The target is an anti-sigma factor antagonist from a Rhodocyclaceae bacterium: MNVSTSTRDTVATIRLQGRFDFSVHREFREAVKSAVSASAVREIEIDLSAVSYMDSSALGMLLLSRENAATERKTVVLVRPAENVRQVLEVANFHKLFTIR

The starting binder is an antibody Fv: VH: EVQLQESGPSLVKPSQTLSLTCSVTGDSVTSGFLSWIRKFPGNKLEYMGYILTPENIDYHPSLKSRISITRDTSKNQHYLQLSSVTTEDTATYYCANELYGYWGEGTLVTVSA VL: DIVLTQSPATLSVTPGDSVSLSCRASQSVDGLLHWYQQKSHESPRLLIKYDNKRASGIPSRFSGSGSGTDFTLSINSVETEDFGMYFCQQSSGDYYTFGGGTKLEIK

The predicted pose of the binder on its target:
Amino acid sequence: MNVSTSTRDTVATIRLQGRFDFSVHREFREAVKSAVSASAVREIEIDLSAVSYMDSSALGMLLLSRENAATERKTVVLVRPAENVRQVLEVANFHKLFTIR
Amino acid sequence: EVQLQESGPSLVKPSQTLSLTCSVTGDSVTSGFLSWIRKFPGNKLEYMGYILTPENIDYHPSLKSRISITRDTSKNQHYLQLSSVTTEDTATYYCANELYGYWGEGTLVTVSA
Amino acid sequence: DIVLTQSPATLSVTPGDSVSLSCRASQSVDGLLHWYQQKSHESPRLLIKYDNKRASGIPSRFSGSGSGTDFTLSINSVETEDFGMYFCQQSSGDYYTFGGGTKLEIK
């Protein structure tokens, strides 16, 4: 599982690869913390295109990232989930809470 | 408004299979994701497992050999089966969506000869 | 598994007192620690989510604090409806676990 970040203009992108479960909690939390604290950043993209699996802990980590970003008036967007991950997001009704594109 | 309601037998004999149903009404946010949690005598809570999709079901390791969590989305119902029960499985059983904090009323199941 | 240890096991107070309930985790659950209240014959009720965020409809006298492995639920000016059990719960990866609970009872 890999977590990588990049920033372009006002958008920070956190890219996840592999299984998104609690094993990456520390790396993911630090990436989100950095993006939330960056004064130029207004939107945090979480790139799910290389994620093969998500569990309920990953859903909780995404919800927490949304809560933490909101305290700094920043938004979290989920991008490019594969079909199996998109089904998990839909079952949890994340389409009502996040922009998913 | 989301409501969760457990139903099933209140008394089960040892070695039998405990079967419970969770019916979900109201907002469909909880119809797909559901967890089962039980409370033993003495106020100890145990997380039993959840279902997200047919490919994404997770069970507590101590229960994995005898638990099944399934659902019927057309009926907005979730099901728990726990096989080979003993008196140590006596508990109040809850269905819940802990992502959003919704819990059913709970149903007491007693396992007794 | 992540063990959650709650203390004290029982806390006897008079309405109007302010109290703090402790939850300690065997490893970091920072960001994913939640608090529930359960009164006799009722379902658990979510009070605090994600360490310190009050759930919808929860009175402001309840607050959560702490991080990492050491968490506190505070109740400012306990009311008679507050007596009951309080549980912490972690929603981190392996298996969700609950603490053993703290019973808040009238003195």

The site is mostly helical. It combines hydrophobic residues (Phe22, Leu59, Leu63, Leu64, Val88, Val91, Phe94) with a polar stretch from Asp55 to Ser57 and the charges of Arg29, Glu67 and Lys96. Binder residues are marked VH or VL and numbered sequentially along each chain; unmarked residues are the target's. All structures and binding effects here are computed, not measured. Each trial mutates the best design so far, called the parent.

Trial 1 makes VL Y50Q/G93R. VL Tyr50, in CDR-L2, rests against Leu64, and VL Gly93, in CDR-L3, grazes Phe22. Against the parent, the pair is predicted to give a far poorer binder. The variant cannot be placed reliably on the target. Losing the aromatic ring or introducing a bulky charge near Phe22 could each be responsible.

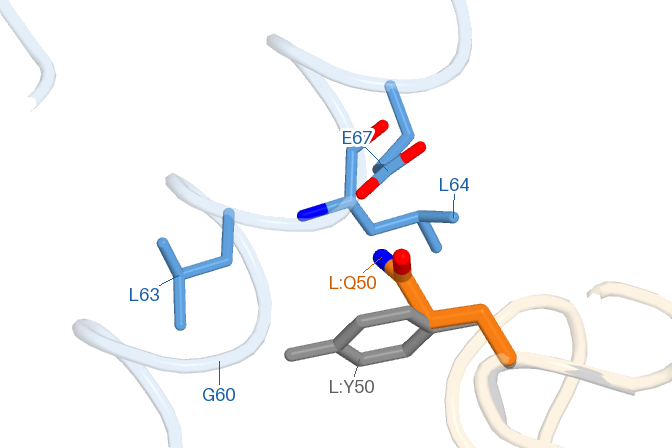
VL Y50Q overlaid on the parent's pose near Gly60, Leu63, Leu64 and Glu67, with the old side chain gray, the new one orange and target residues blue. These views use one predicted model apiece and draw its polar contacts as dashes; the discussion ignores those that don't recur across predictions.

Trial 2 makes VH Y50V in CDR-H2, where the tyrosine lies against Ser56 and hydrogen-bonds to its backbone. With valine swapped in, predicted binding ends up much like the parent's, and the parent is retained. Valine hardly reaches Ser56, and VL Tyr96 loses its hydrogen bonds. New packing elsewhere, including VH Phe33 on Leu59, may compensate.

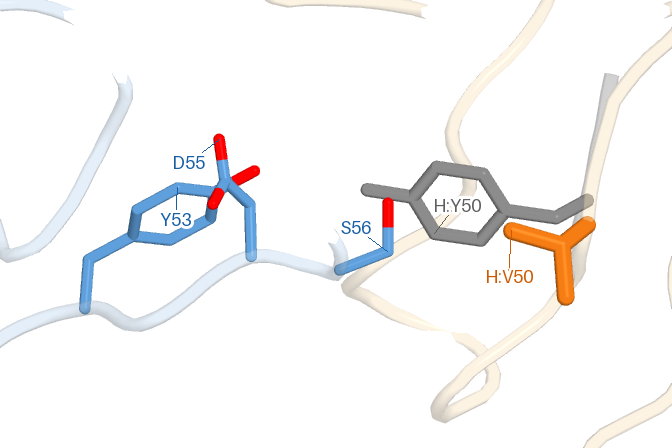
VH Y50V beside Tyr53, Asp55 and Ser56.

Trial 3 makes VL S92G in CDR-L3, removing a side chain that contacts Phe22. The modelled interface is likely better than the parent's, and the mutation is kept. The glycine backbone hydrogen-bonds to Ser57, and VL Asp30 settles against Arg29. Glycine's small size and flexibility may let the loop bring its backbone to the target.

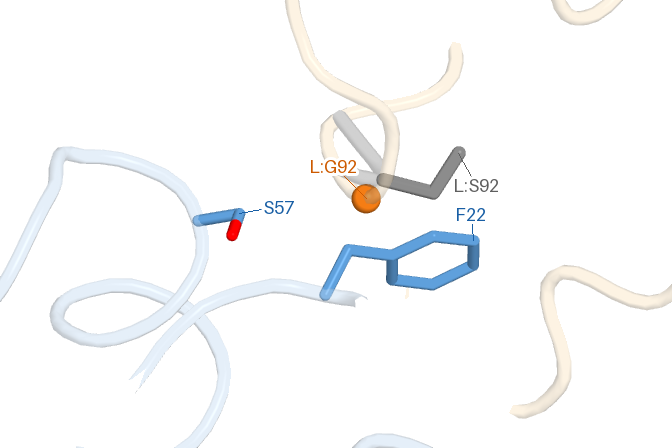
VL S92G with Phe22 and Ser57.

Trial 4 makes VL G31E in CDR-L1, where glycine only brushes Leu64. The variant is predicted to perform better than the parent and replaces it. Glutamate lies against His25, Arg29 and Leu64, while contacts shift elsewhere. Its methylene groups probably fill vacant space, and its charge should suit the nearby arginine.

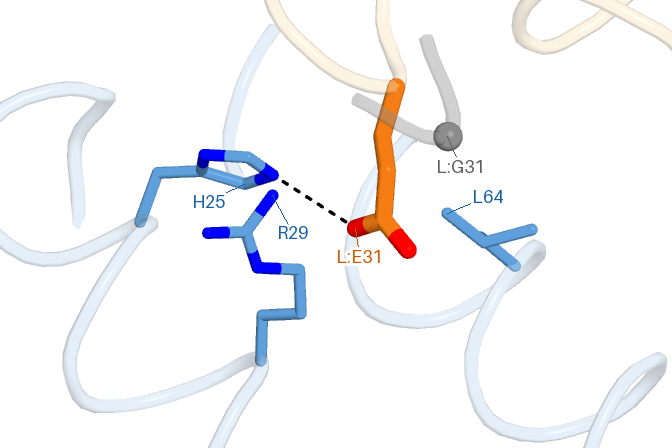
VL G31E with His25, Arg29 and Leu64.

Trial 5 combines VH L52I with VL D30V/E31Q. VH Leu52, in CDR-H2, contacts Leu59 and Val91. VL Asp30 forms a salt bridge with Arg29 and a backbone hydrogen bond to His25, and VL Glu31 touches both residues and Leu64. Relative to the parent, the set is expected to leave a much poorer binder. No dependable pose emerges. Removing both negative charges beside Arg29 is a plausible cause, although no mutation is isolated.

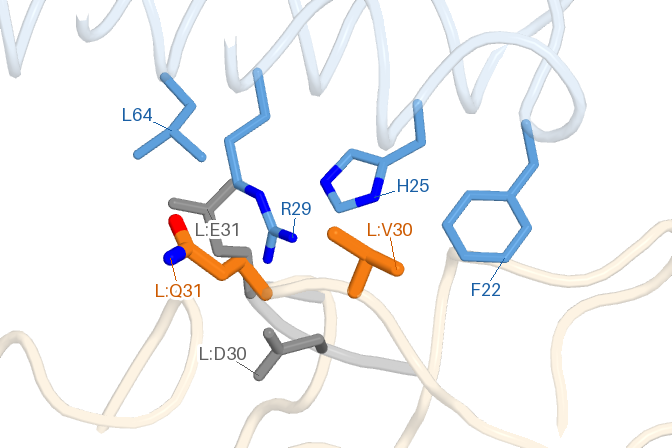
VL D30V/E31Q overlaid on the parent's pose near Phe22, His25, Arg29 and Leu64.

Trial 6 makes VH L99N in CDR-H3, where leucine sits against Leu59 and Leu63. Swap in asparagine and the binder ends up weaker in the prediction. It keeps Leu63 but loses Leu59, and the backbone bond from VL Ser91 to Ser57 also goes. A polar amide is probably a poor match for this pair of leucines.

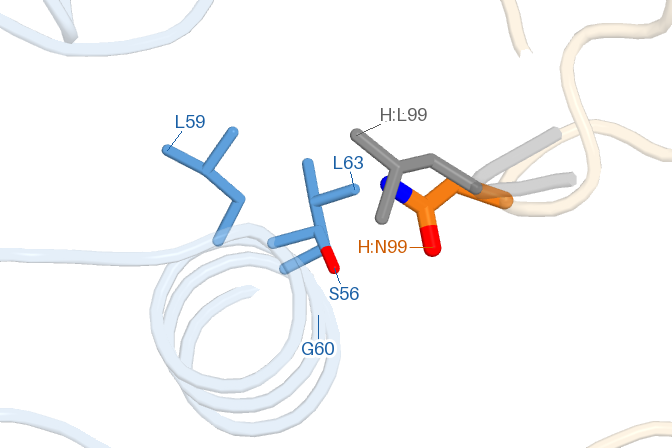
VH L99N with Ser56, Leu59, Gly60 and Leu63.

Trial 7 pairs VH S28Y with VL Y50H. VH Ser28, in CDR-H1, hydrogen-bonds to Lys96 and, through its backbone, to Asn93. VL Tyr50 covers Leu64 and bonds to the Gly60 backbone. The computed interface is likely worse than the parent's. VH Tyr28 only skims Lys96, and VL His50 touches Gly60 and Leu64 without the hydrogen bond. Lost polar contacts at either position could explain the decline.

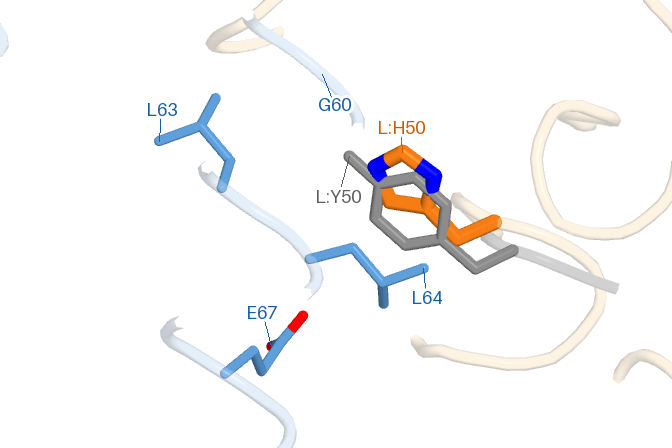
VL Y50H with Gly60, Leu63, Leu64 and Glu67.

Trial 8 makes VH Y50W, enlarging the ring that sits on Ser56 and bonds to its backbone. In the model, this variant performs worse than the parent. Tryptophan contacts Asp55 and Ser56 and hydrogen-bonds to the latter, but VH Ser28 and VH Val29 lose contacts around Asn93 and Lys96. Since valine is tolerated here, the larger ring may be displacing the binder.

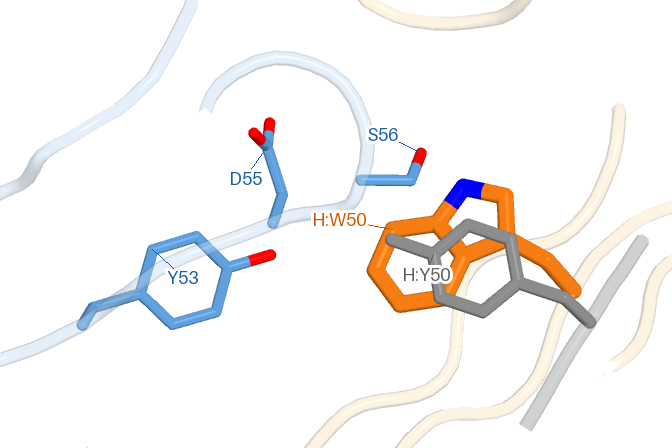
VH Y50W beside Tyr53, Asp55 and Ser56.

Trial 9 combines VH D58N/E98L with VL G93S. VH Asp58 (CDR-H2) and VH Glu98 (CDR-H3) have no consistent target contact, and VL Gly93 grazes Phe22. Against the parent, the set is predicted to give a better binder, and all three mutations carry forward. The new residues touch no more than the old, and VL Ser91 loses its bond to Ser57, so the contacts do not explain the gain.

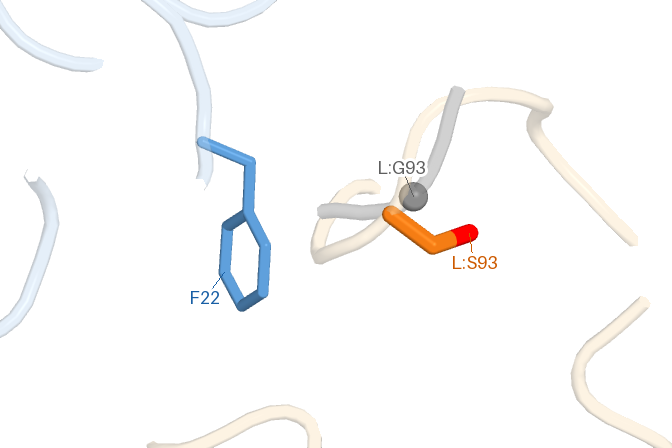
VL G93S next to Phe22.

Trial 10 makes VH L34I/N56Q. VH Leu34, in CDR-H1, has no lasting target contact, whereas VH Asn56, in CDR-H2, leans on Tyr53 and hydrogen-bonds to the Met54 backbone. With both swapped in, predicted binding ends up stronger, and the variant becomes the parent. Glutamine keeps the same contacts, and isoleucine adds none. VL Asp94 now meets Asp55 and bonds to Ser56, while VH Tyr50 and VL Tyr96 give up bonds to that serine. A small repositioning may underlie the gain, which cannot be assigned to either mutation.

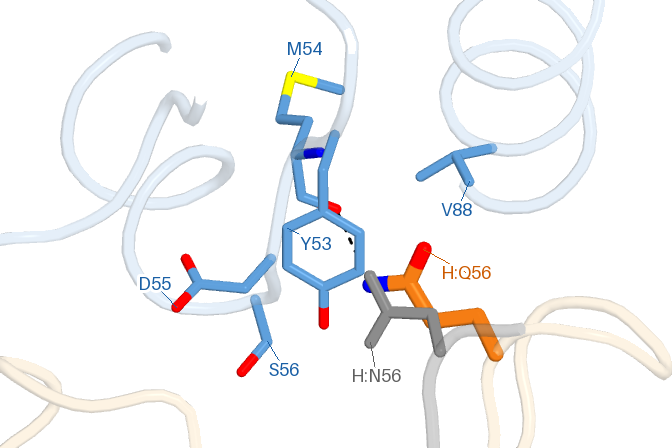
VH N56Q with Tyr53, Met54, Asp55, Ser56 and Val88.

Trial 11 combines VH Y100R with VL G92P/Y96M. VH Tyr100, in CDR-H3, contacts Leu63. In CDR-L3, VL Gly92 brushes Phe22 and Ser57, and VL Tyr96 rests on Ser56 and bonds to its backbone. The modelled interface is likely worse than the parent's. Proline gains packing with Phe22, but arginine scarcely reaches Leu63 and Leu97, and methionine only skims Ser56. A charge beside leucines, a missing hydroxyl and a stiffer loop may each contribute.

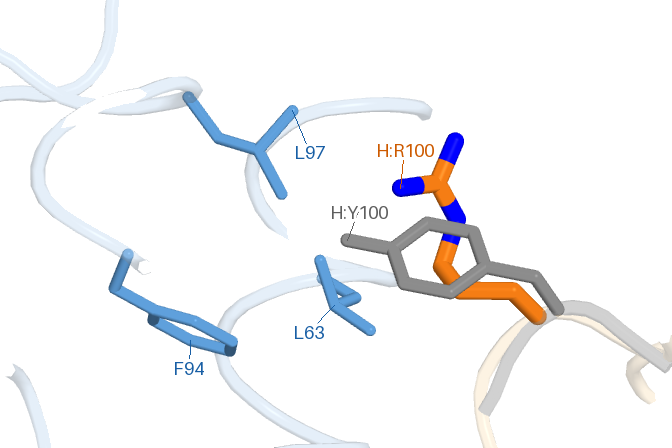
VH Y100R with Leu63, Phe94 and Leu97.

Trial 12 makes VH L52E, replacing a leucine that lies against Val91. The variant is computed to perform on par with the parent and is not kept. Glutamate makes only glancing contacts, and VH Gln56 lets go of Tyr53 and Met54. New contacts from VH Phe33 to Leu59, Val91 and Ala92 may offset these losses.

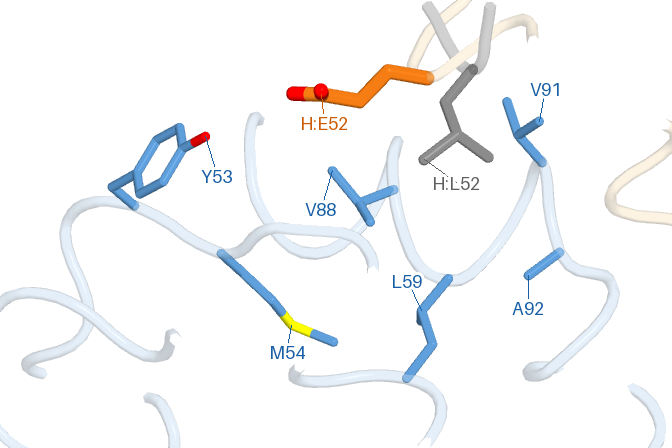
VH L52E with Tyr53, Met54, Leu59, Val88, Val91 and Ala92.

Trial 13 combines VH Y100F with VL G92D/S93I. VH Tyr100 contacts Leu63, VL Gly92 grazes Phe22 and Ser57, and VL Ser93 grazes Ser56 and Ser57. Compared with the parent, the set is predicted to leave a poorer binder. Phenylalanine keeps Leu63, aspartate bonds to His25, and isoleucine meets Phe22. However, CDR-L1 loses contacts with His25 and Phe22, suggesting that the new CDR-L3 side chains compete with it.

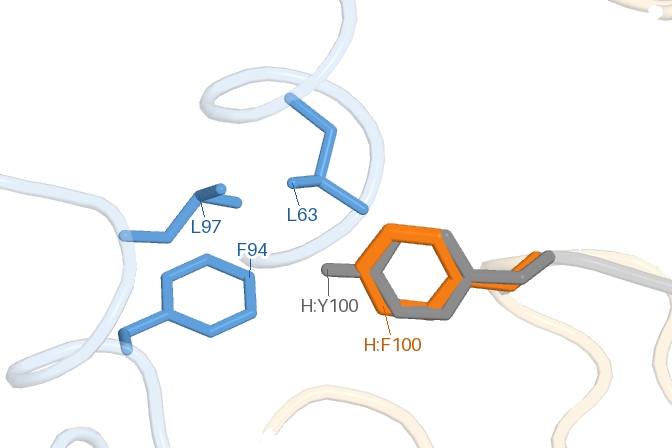
VH Y100F with Leu63, Phe94 and Leu97.

Trial 14 makes VL Y50L, replacing the ring that covers Leu64. Swap in leucine and the binder is expected to end up far weaker. Leucine still touches Leu64, but VL Glu31 loses His25 and VH Leu99 loses Phe94. Hydrophobicity alone seems insufficient, and the shape of tyrosine may help seat the neighbouring loops. This also fits the glutamine and histidine variants.

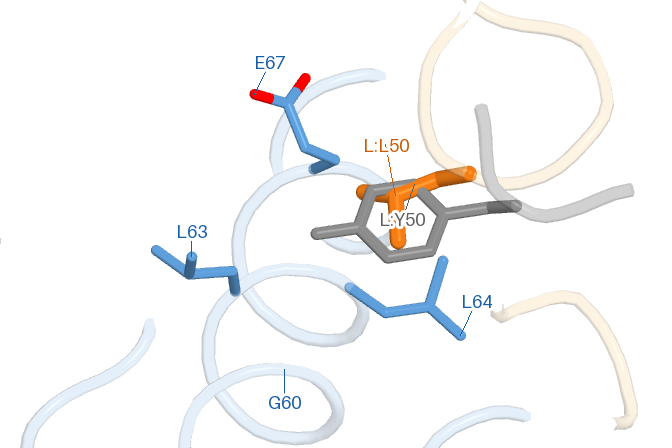
VL Y50L with Gly60, Leu63, Leu64 and Glu67.

Trial 15 makes VH S28V, at a serine that in this parent only brushes Asn93. The predicted interface is likely about equal to the parent's, and the parent stays. Valine lies against Lys96 and bonds to Asn93 through its backbone. These contacts may be too exposed to add much.

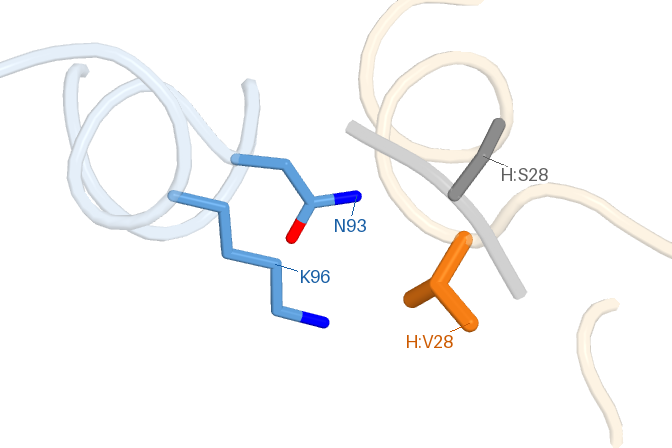
VH S28V with Asn93 and Lys96.

The best design comes from trial 10 and carries VH L34I/N56Q/D58N/E98L and VL G31E/S92G/G93S. Its interface is modelled with confidence, and it is predicted to bind far better than the start: VH: EVQLQESGPSLVKPSQTLSLTCSVTGDSVTSGFISWIRKFPGNKLEYMGYILTPEQINYHPSLKSRISITRDTSKNQHYLQLSSVTTEDTATYYCANLLYGYWGEGTLVTVSA VL: DIVLTQSPATLSVTPGDSVSLSCRASQSVDELLHWYQQKSHESPRLLIKYDNKRASGIPSRFSGSGSGTDFTLSINSVETEDFGMYFCQQSGSDYYTFGGGTKLEIK

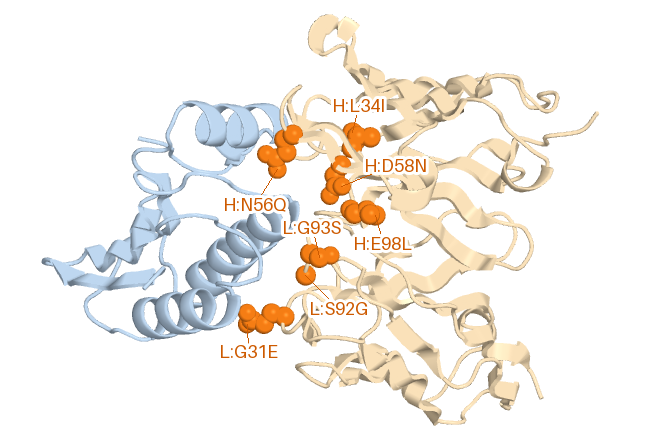
The final complex, with the target pale blue, the binder pale orange and side chains that differ from the start as orange spheres.

Against this target, the predictions favor tyrosine at VL 50 over Leu64 and a hydrophobic residue at VH 99 against Leu59, Leu63 and Phe94. They also favor glutamate at VL 31 beside His25 and Arg29, and glycine at VL 92. Single mutations support each of these choices. The final model also has salt bridges from VL Asp30 to Arg29 and from VL Lys49 to Glu67, and hydrogen bonds from VH Gln56 to Met54 and from VL Asp94 and VL Tyr96 to Ser56, although none of these positions is tested alone.

VH 28 and VH 50 tolerate valine, and VH 52 tolerates glutamate, without predicted gain. The predictions disfavor replacing VL Tyr50, placing a polar amide at VH 99 or enlarging VH 50 to tryptophan. Less certainly, because the evidence comes from combined mutations, they disfavor neutralizing the CDR-L1 acids, crowding VL 92 and VL 93, or placing a charge at VH 100.